Tuning a nanobody against a PqqD family protein

The target is a PqqD family protein from Carboxylicivirga, or possibly one domain of it. The site spans helices, strands and loops, and combines acidic side chains, hydrophobic patches and exposed backbone.

Target sequence: MGKQLYKKQIGFVEKNIGEEMVIVPLVGSVAQMEKVFSLNELGSFIYKNLSNEQSAEALVSLIINEFDIDDKTAMMDLEQFLEKAVNSGIIIEITN

Starting nanobody (VHH): EVKLVESGGGLVQPGGSLRLSCAASGGTIAYHTMGWYRQTPGKQRDLVADITSRGSTNYGDSVKGRFTISRDNTKNTVYLQMNSLKPEDTAVYYCARRKTGALDFNPPPIYYWGQGTQVTVSS

A model of the two together, with the target as the first chain:
């Protein structure tokens, strides 16, 4: 149906730092090192799982399977992350 | 603001045991690696143990097999079970968490630290 889907935006390089991650935008194949985003273990996990399109429902299921957290808290934290990530341009929102 | 409060330190004889607790407030620990560090006067803080949000553990060489780190995310608390204590384990023990949120733009690379709890192993 007309579900909201999410996916990584192209044009970033990723670097894992343990289970955390930093990502840096590229302009013409040049990393913009003054524009770093840092993701903790939750943010890193969500971002890695968005190489393909995912719904919020699918992402919540992945989070509760991976982290010791209840589904209501996971949904709230996911929604906050997706809002910031879409606004920051690291994730795109896809409507069909 | 995240706040970390350690407890459970004290004086113990060699071969004894202690259990340290670190209670967190002002933010969840569920998405973060938590760590225990220790420091003796005149030295830098050394990693004792850390535990990822997924439960993977890492230990300093001198404590492997004697100490166990664990977490209880429902209580927002991290533990360090210390067995077979030795005089060289005497130190102030600190709980730590990185400040990284789920998504931060240009964050400073710093930790939240507790105030520490003294562990003294002596006859």
């Amino acid at each position: 149906m007309g579900k909201q889907l999410y996916k990584k935006q192209i044009g970033f390089v990723e670097k894992n730092i343990g289970e955390e991650m930093v990502i840096v935008p590229l302009v013409g194949s040049v990393a913009q090192m003054e524009k770093v985003f840092s993701l903790n273990e939750l943010g890193s996990f969500i971002y890695k799982n968005l190489s393909n399109e995912q719904s919020a429902e699918a992402l919540v299921s992945l989070i509760i399977n991976e982290f010791d957290i209840d589904d209501k808290t996971a949904m709230m934290d996911l929604e906050q992350f997706l809002e910031k990530a879409v606004n920051s341009g690291i994730i795109i929102e896809i409507t069909n | 603001e995240v706040k970390l409060v350690e407890s459970g330190g004290g004086l113990v004889q060699p071969g004894g045991s202690l259990r340290l607790s670190c209670a967190a407030s002002g933010g969840t620990i569920a998405y973060h690696t938590m760590g225990w560090y220790r420091q003796t006067p005149g030295k830098q803080r050394d990693l004792v143990a850390d535990i990822t949000s997924r439960g993977s553990t890492n230990y300093g060489d001198s404590v492997k097999g004697r100490f166990t780190i664990s977490r209880d995310n429902t209580k927002n608390t991290v533990y360090l079970q210390m067995n077979s204590l030795k005089p060289e384990d005497t130190a102030v023990y600190y709980c730590a968490r990185r400040k990284t949120g789920a998504l931060d733009f240009n964050p400073p690379p710093i930790y939240y630290w507790g105030q520490g709890t003294q562990v003294t192993v002596s006859s």

Every structure and binding effect here is computed, and nothing has been measured. Numbering runs sequentially along each chain, without an antibody scheme, and residues belong to the nanobody unless marked as the target's. Each trial mutates the best design so far, called the reference, and is compared with it.

What happens on changing His32 to Ala in CDR1? Result: The mutation is expected to hurt. His32 rests against target Asn40, which a methyl group may be too short to reach, though the variant cannot be placed reliably on the target.

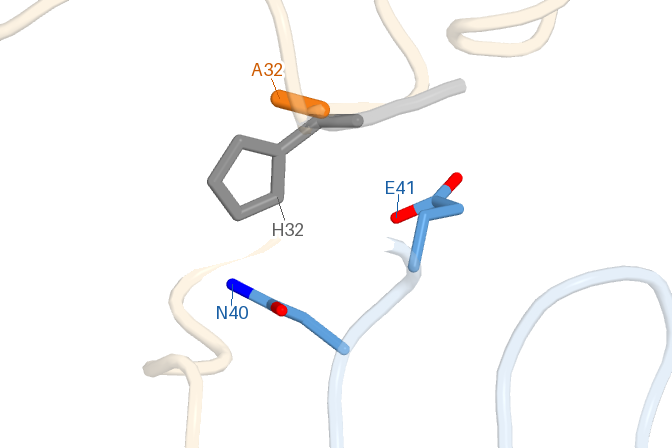
His32 to Ala beside target Asn40 and Glu41, with the old side chain gray, the new one orange and target residues blue. Throughout, dashed lines are the polar contacts of just the one model drawn; the text goes by what most predictions agree on, which may be fewer bonds.

What about His32 to Phe together with Arg54 to Gly in CDR2? Result: This pair is expected to hurt badly, and its binding geometry is uncertain. Phenylalanine lacks histidine's polar nitrogens beside target Asn40, while glycine cannot make arginine's salt bridges to target Glu19 and Glu66. Either loss could be responsible.

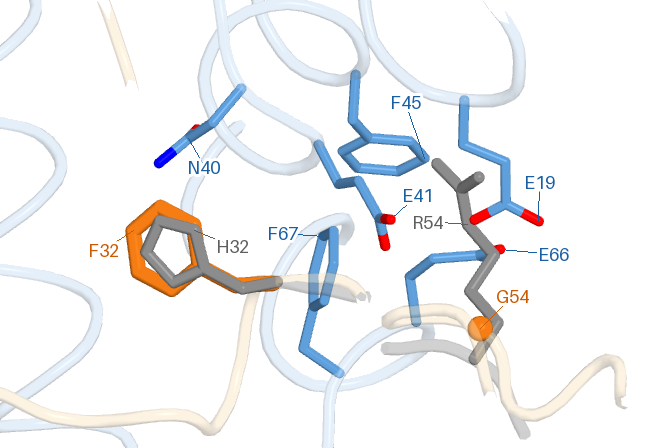
His32 to Phe and Arg54 to Gly, laid onto the earlier pose near target Glu19, Asn40 and Glu66.

How does Thr100 to Pro in CDR3 fare? Result: It is expected to hurt. Thr100 lies along target Ser38, Leu39 and Asn40, hydrogen bonding to target Glu20 and, through its backbone, to target Asn40. No dependable structure emerges, but proline has neither a hydroxyl nor a backbone NH, so it probably disrupts this network.

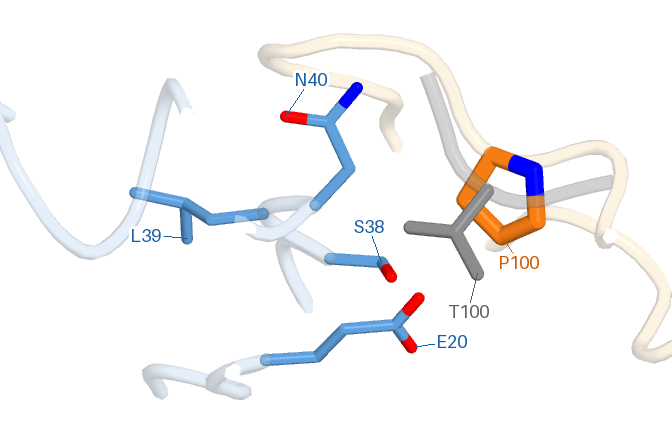
Thr100 to Pro near target Glu20, Ser38, Leu39 and Asn40.

What does Ser53 to Gly do in CDR2? Result: Glycine is expected to help and joins the reference. The backbone hydrogen bond to target Glu41 survives, while serine's side-chain bond to that glutamate and its contact with target Phe67 disappear. These losses do not explain the gain; perhaps glycine lets the loop turn more comfortably.

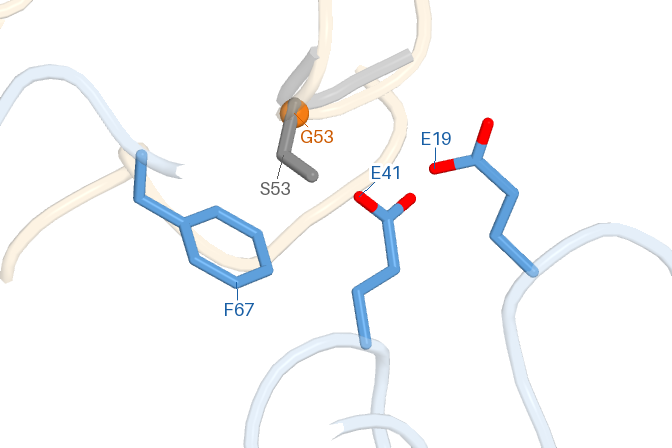
Ser53 to Gly near target Glu19, Glu41 and Phe67.

And Ala102 to Pro in CDR3? Result: Little change is expected, so alanine stays. It only grazes the target, and proline's closer packing against target Asn40 and Leu42 brings no clear benefit.

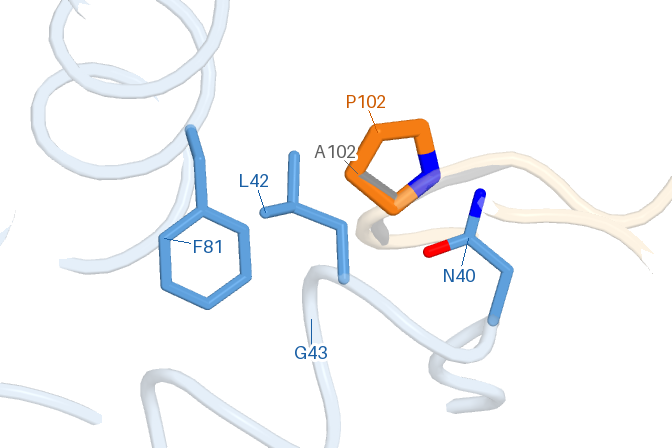
Ala102 to Pro beside target Asn40, Leu42 and Phe81.

What follows from Thr52 to Lys in CDR2 plus Gly101 to Glu in CDR3? Result: Together they are expected to hurt. Lysine still touches target Glu19 but loses threonine's hydrogen bond and forms no salt bridge. Glu101 keeps its backbone bonded to target Asn40, yet Tyr31 and Thr33 lose backbone bonds to target Glu41, suggesting that CDR1 shifts.

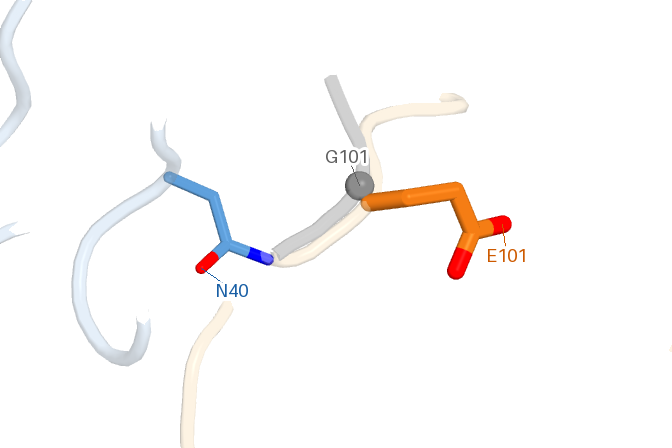
Gly101 to Glu beside target Asn40.

How does Thr33 to Ser in CDR1 compare? Result: Predicted binding is about the same, and threonine remains. Both residues hydrogen bond to target Glu41 through backbone and hydroxyl, so threonine's methyl group seems dispensable.

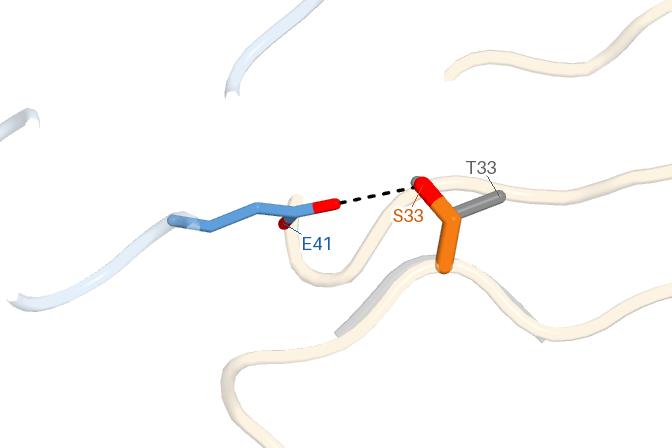
Thr33 to Ser beside target Glu41.

What is the effect of Tyr31 to Asn in CDR1? Result: It is expected to hurt greatly. Tyrosine packs against target Leu42, Phe67 and Ile69, hydrogen bonds to target Asp77 and pairs its backbone with that of target Glu41. The variant's placement is unresolved, but a small amide probably cannot cover this hydrophobic patch.

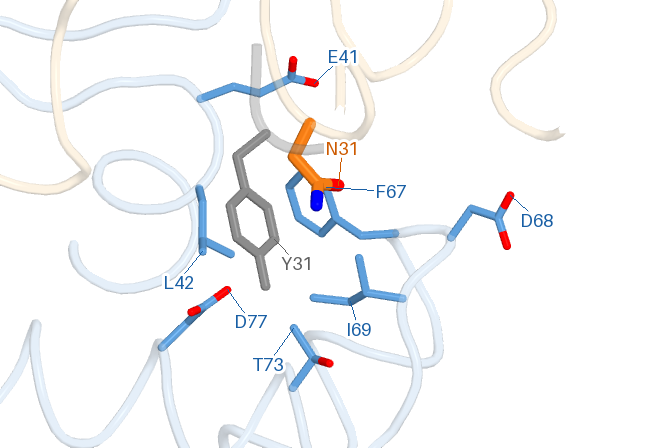
Tyr31 to Asn among target Leu42, Phe67, Ile69 and Asp77.

What if Thr33 to Ile accompanies Gly53 to Val? Result: The combination is expected to hurt severely and yields no trustworthy pose. Both original residues hydrogen bond to target Glu41. Isoleucine removes a hydroxyl and valine adds branched bulk, so either might leave that carboxylate poorly accommodated.

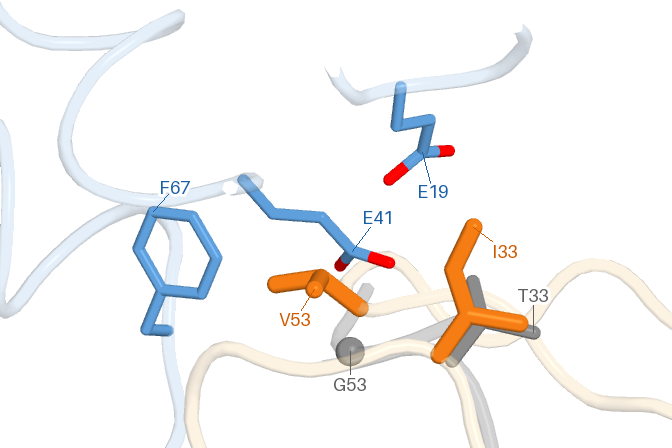
Thr33 to Ile and Gly53 to Val, laid onto the earlier pose near target Glu19, Glu41 and Phe67.

How do Gly101 to Ser and Leu103 to Tyr fare in CDR3? Result: They are expected to hurt a great deal. Gly101 pairs with the backbone of target Asn40, and Leu103 nestles among target Phe37, Leu39, Phe81, Lys84, Ala85 and Ile90. Tyrosine may overfill that pocket or serine may strain the loop; the model is too uncertain to say.

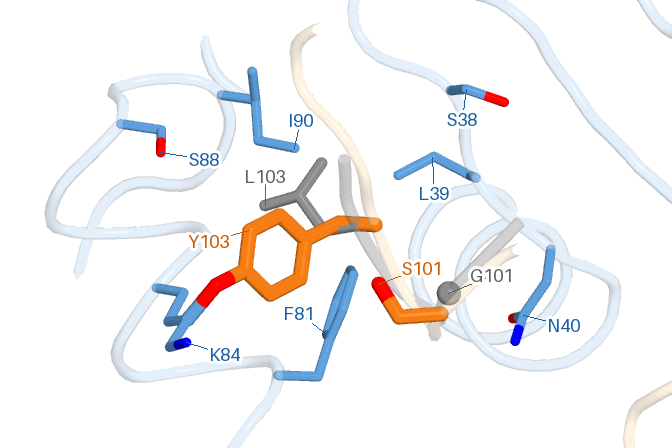
Gly101 to Ser and Leu103 to Tyr near target Leu39, Asn40, Phe81 and Ile90.

What about Leu103 to Met with Asn106 to Tyr, also in CDR3? Result: These mutations are expected to hurt. Methionine touches the same pocket residues as leucine. Tyrosine keeps a backbone bond to target Val36 and packs against target Val22 and Phe37. Elsewhere, Tyr31 loses its backbone bond to target Glu41, and Phe105 and Pro107 lose contact with target Lys35 and Ser38 respectively, which may outweigh the added packing.

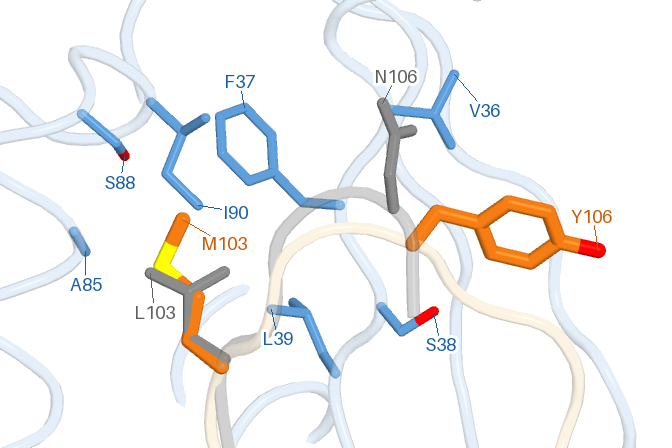
Leu103 to Met and Asn106 to Tyr near target Val36, Phe37, Leu39 and Ile90.

What comes of Arg98 to Leu and Ala102 to Ile in the same loop? Result: The pair is expected to hurt markedly, leaving no reliable picture of the complex. Leucine cannot replace arginine's salt bridge to target Glu20, and isoleucine may fit poorly where alanine skims the surface. The trial does not separate these effects.

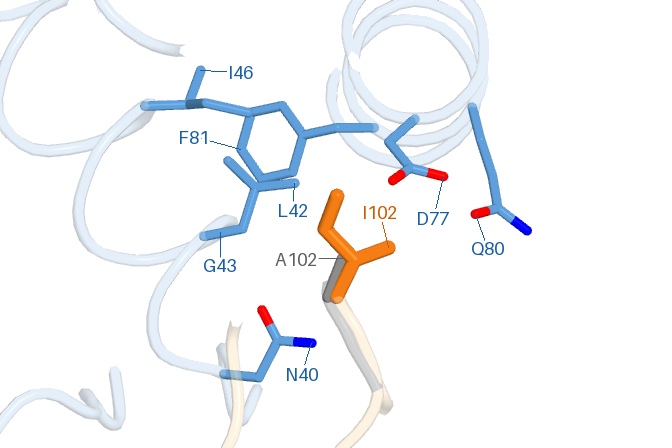
Ala102 to Ile near target Asn40, Leu42, Gly43 and Phe81.

And Tyr31 to Gly with Thr52 to Asn? Result: They are expected to hurt badly. Glycine removes the ring that meets target Leu42, Phe67 and Ile69, and asparagine may alter threonine's hydrogen bond to target Glu19. The new contacts are unclear, but Tyr31 to Asn suggests that losing the ring could suffice.

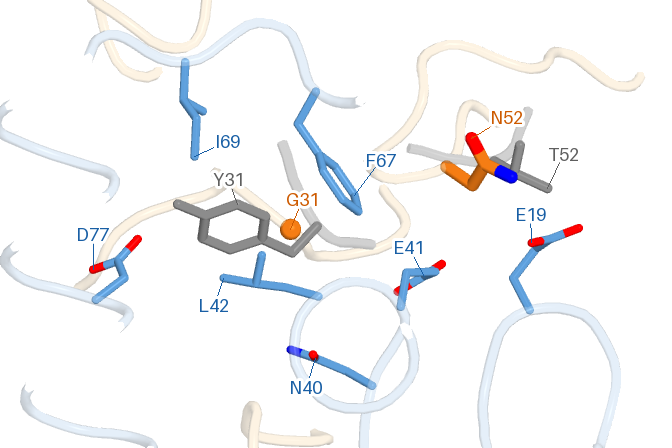
Tyr31 to Gly and Thr52 to Asn near target Glu19, Leu42, Phe67 and Asp77.

What does Tyr31 to Glu do alone? Result: Glutamate is expected to hurt greatly. The variant has no settled pose, but in tyrosine's place it would bring negative charge to a hydrophobic patch beside target Asp77, probably trading a hydrogen bond for repulsion.

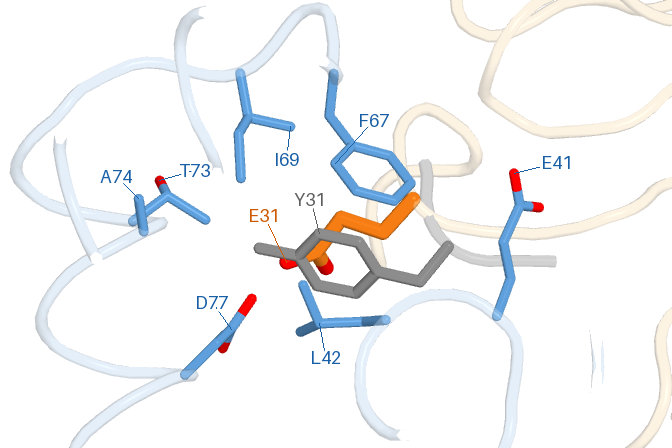
Tyr31 to Glu among target Leu42, Phe67, Ile69 and Asp77.

How does Pro109 to Gly in CDR3 compare? Result: This mutation is expected to help and is carried forward. Neither residue touches the target consistently, so the effect is presumably indirect. A more flexible loop may settle differently: Thr100 gains a hydrogen bond to target Glu20, although Thr52 and Arg54 lose contacts with target Glu19.

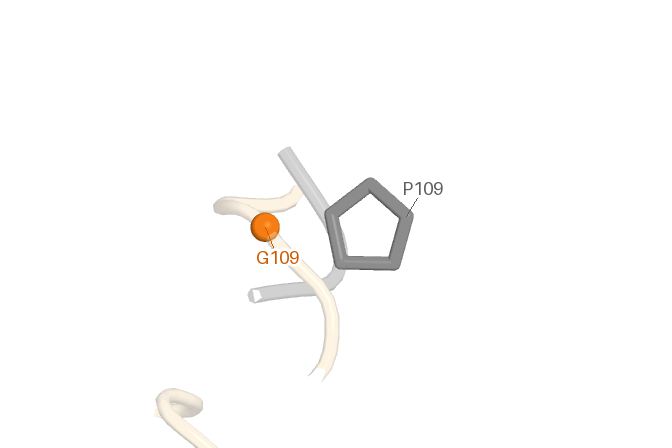
Pro109 to Gly, with no target residue close enough to draw.

What if Thr28 to Met in CDR1 comes with Ala102 to Asn? Result: The pair is expected to help, and both enter the reference. Thr28 has no steady partner, whereas methionine reaches target Ile69 and Thr73. Asparagine turns a glancing contact with target Asn40 into packing and a hydrogen bond. Either or both may contribute.

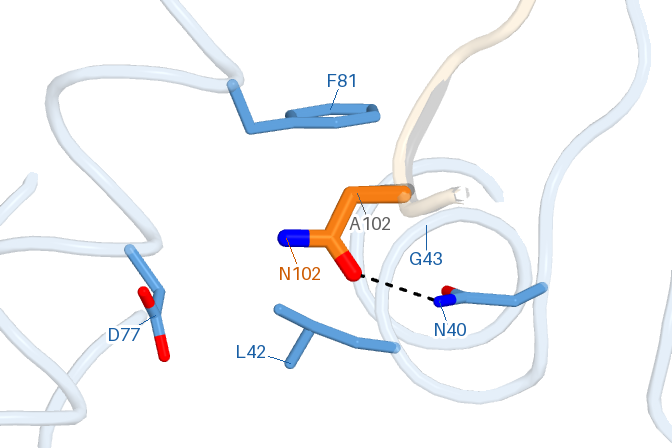
Ala102 to Asn near target Asn40, Leu42 and Phe81.

What follows from Met28 to Ser plus Phe105 to Tyr in CDR3? Result: Together they are expected to hurt. Serine gives up methionine's packing against target Ile69 and Thr73. Tyrosine stays on target Phe37 but exchanges target Lys84 and Ser88 for target Lys35. The cost could lie in either loop.

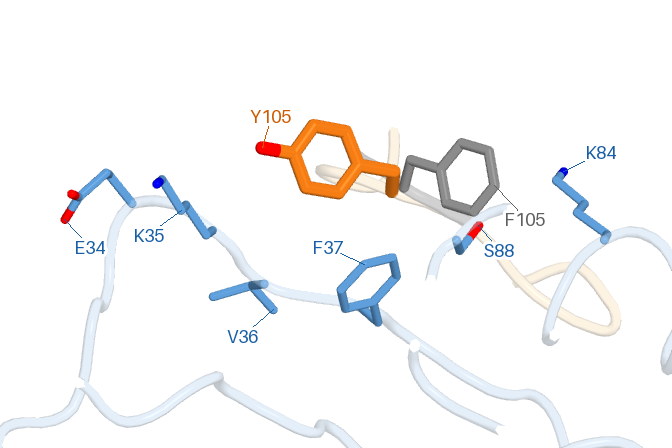
Phe105 to Tyr near target Lys35, Phe37, Lys84 and Ser88.

How do Thr100 to Gln and Asp104 to His fare in CDR3? Result: They are expected to hurt severely. Glutamine touches only target Asn40, losing threonine's hydrogen bond to target Glu20 and its packing along target Ser38 and Leu39. His104 retains the backbone bond to target Ser38. The contacts point toward position 100, though losing aspartate's charge may also matter.

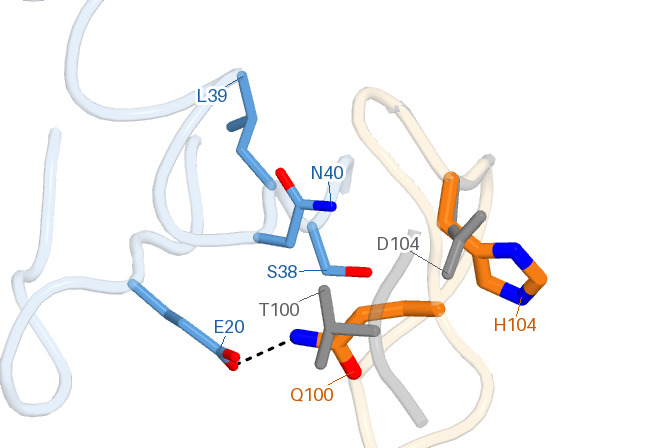
Thr100 to Gln and Asp104 to His near target Glu20, Ser38 and Asn40.

What about Phe105 to Glu with Asn106 to Gly? Result: The combination is expected to help and becomes the reference. Glutamate keeps contact with target Phe37 but lets go of target Lys84 and Ser88. Where Asn106 by now only brushes target Val36, glycine forms backbone hydrogen bonds with target Val36 and Ser38. Closer pairing with this strand may explain the gain, though neither mutation is tested alone.

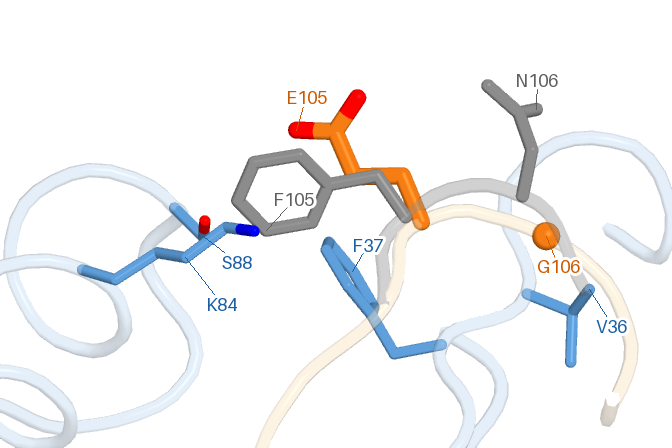
Phe105 to Glu and Asn106 to Gly near target Val36, Phe37, Lys84 and Ser88.

This reference is the best design overall and is predicted to bind far better than the start. It carries Thr28 to Met, Ser53 to Gly, Ala102 to Asn, Phe105 to Glu, Asn106 to Gly and Pro109 to Gly.

Final sequence: EVKLVESGGGLVQPGGSLRLSCAASGGMIAYHTMGWYRQTPGKQRDLVADITGRGSTNYGDSVKGRFTISRDNTKNTVYLQMNSLKPEDTAVYYCARRKTGNLDEGPPGIYYWGQGTQVTVSS

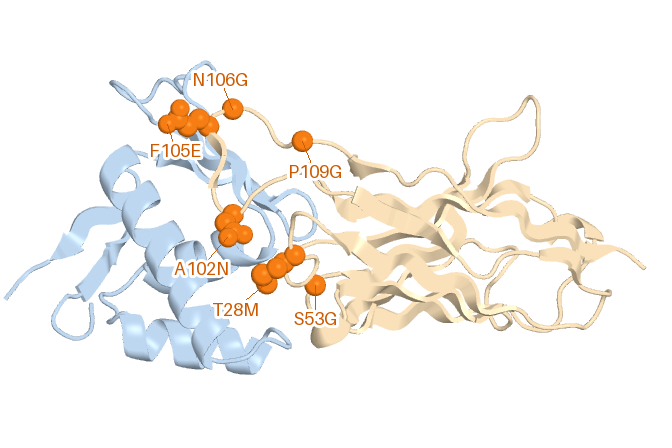
The final complex, with the target pale blue, the binder pale orange and side chains that differ from the start as orange spheres.

What does this target want from a binder? The predictions favor two hydrophobic anchors: tyrosine at 31, reaching across to target Asp77, and leucine at 103 in the pocket around target Phe81, though leucine is only replaced in paired mutations. Between them they favor polar partners for target Asn40 and Glu41, namely histidine at 32, a small hydroxyl side chain at 33 and threonine at 100. Arg54 and Arg98 complement target Glu66 and Glu20.

The predictions also favor glycine at 53 and 109, and a CDR3 backbone that hydrogen bonds to target Val36, Ser38 and Asn40. Met28 with Asn102, and Glu105 with Gly106, are supported as pairs. The models disfavor small or acidic residues at 31, alanine at 32 and proline at 100. On the weaker evidence of paired mutations, they also discourage removing either arginine, putting hydrophobic bulk beside target Glu41, and enlarging positions 52, 100, 101 or 103.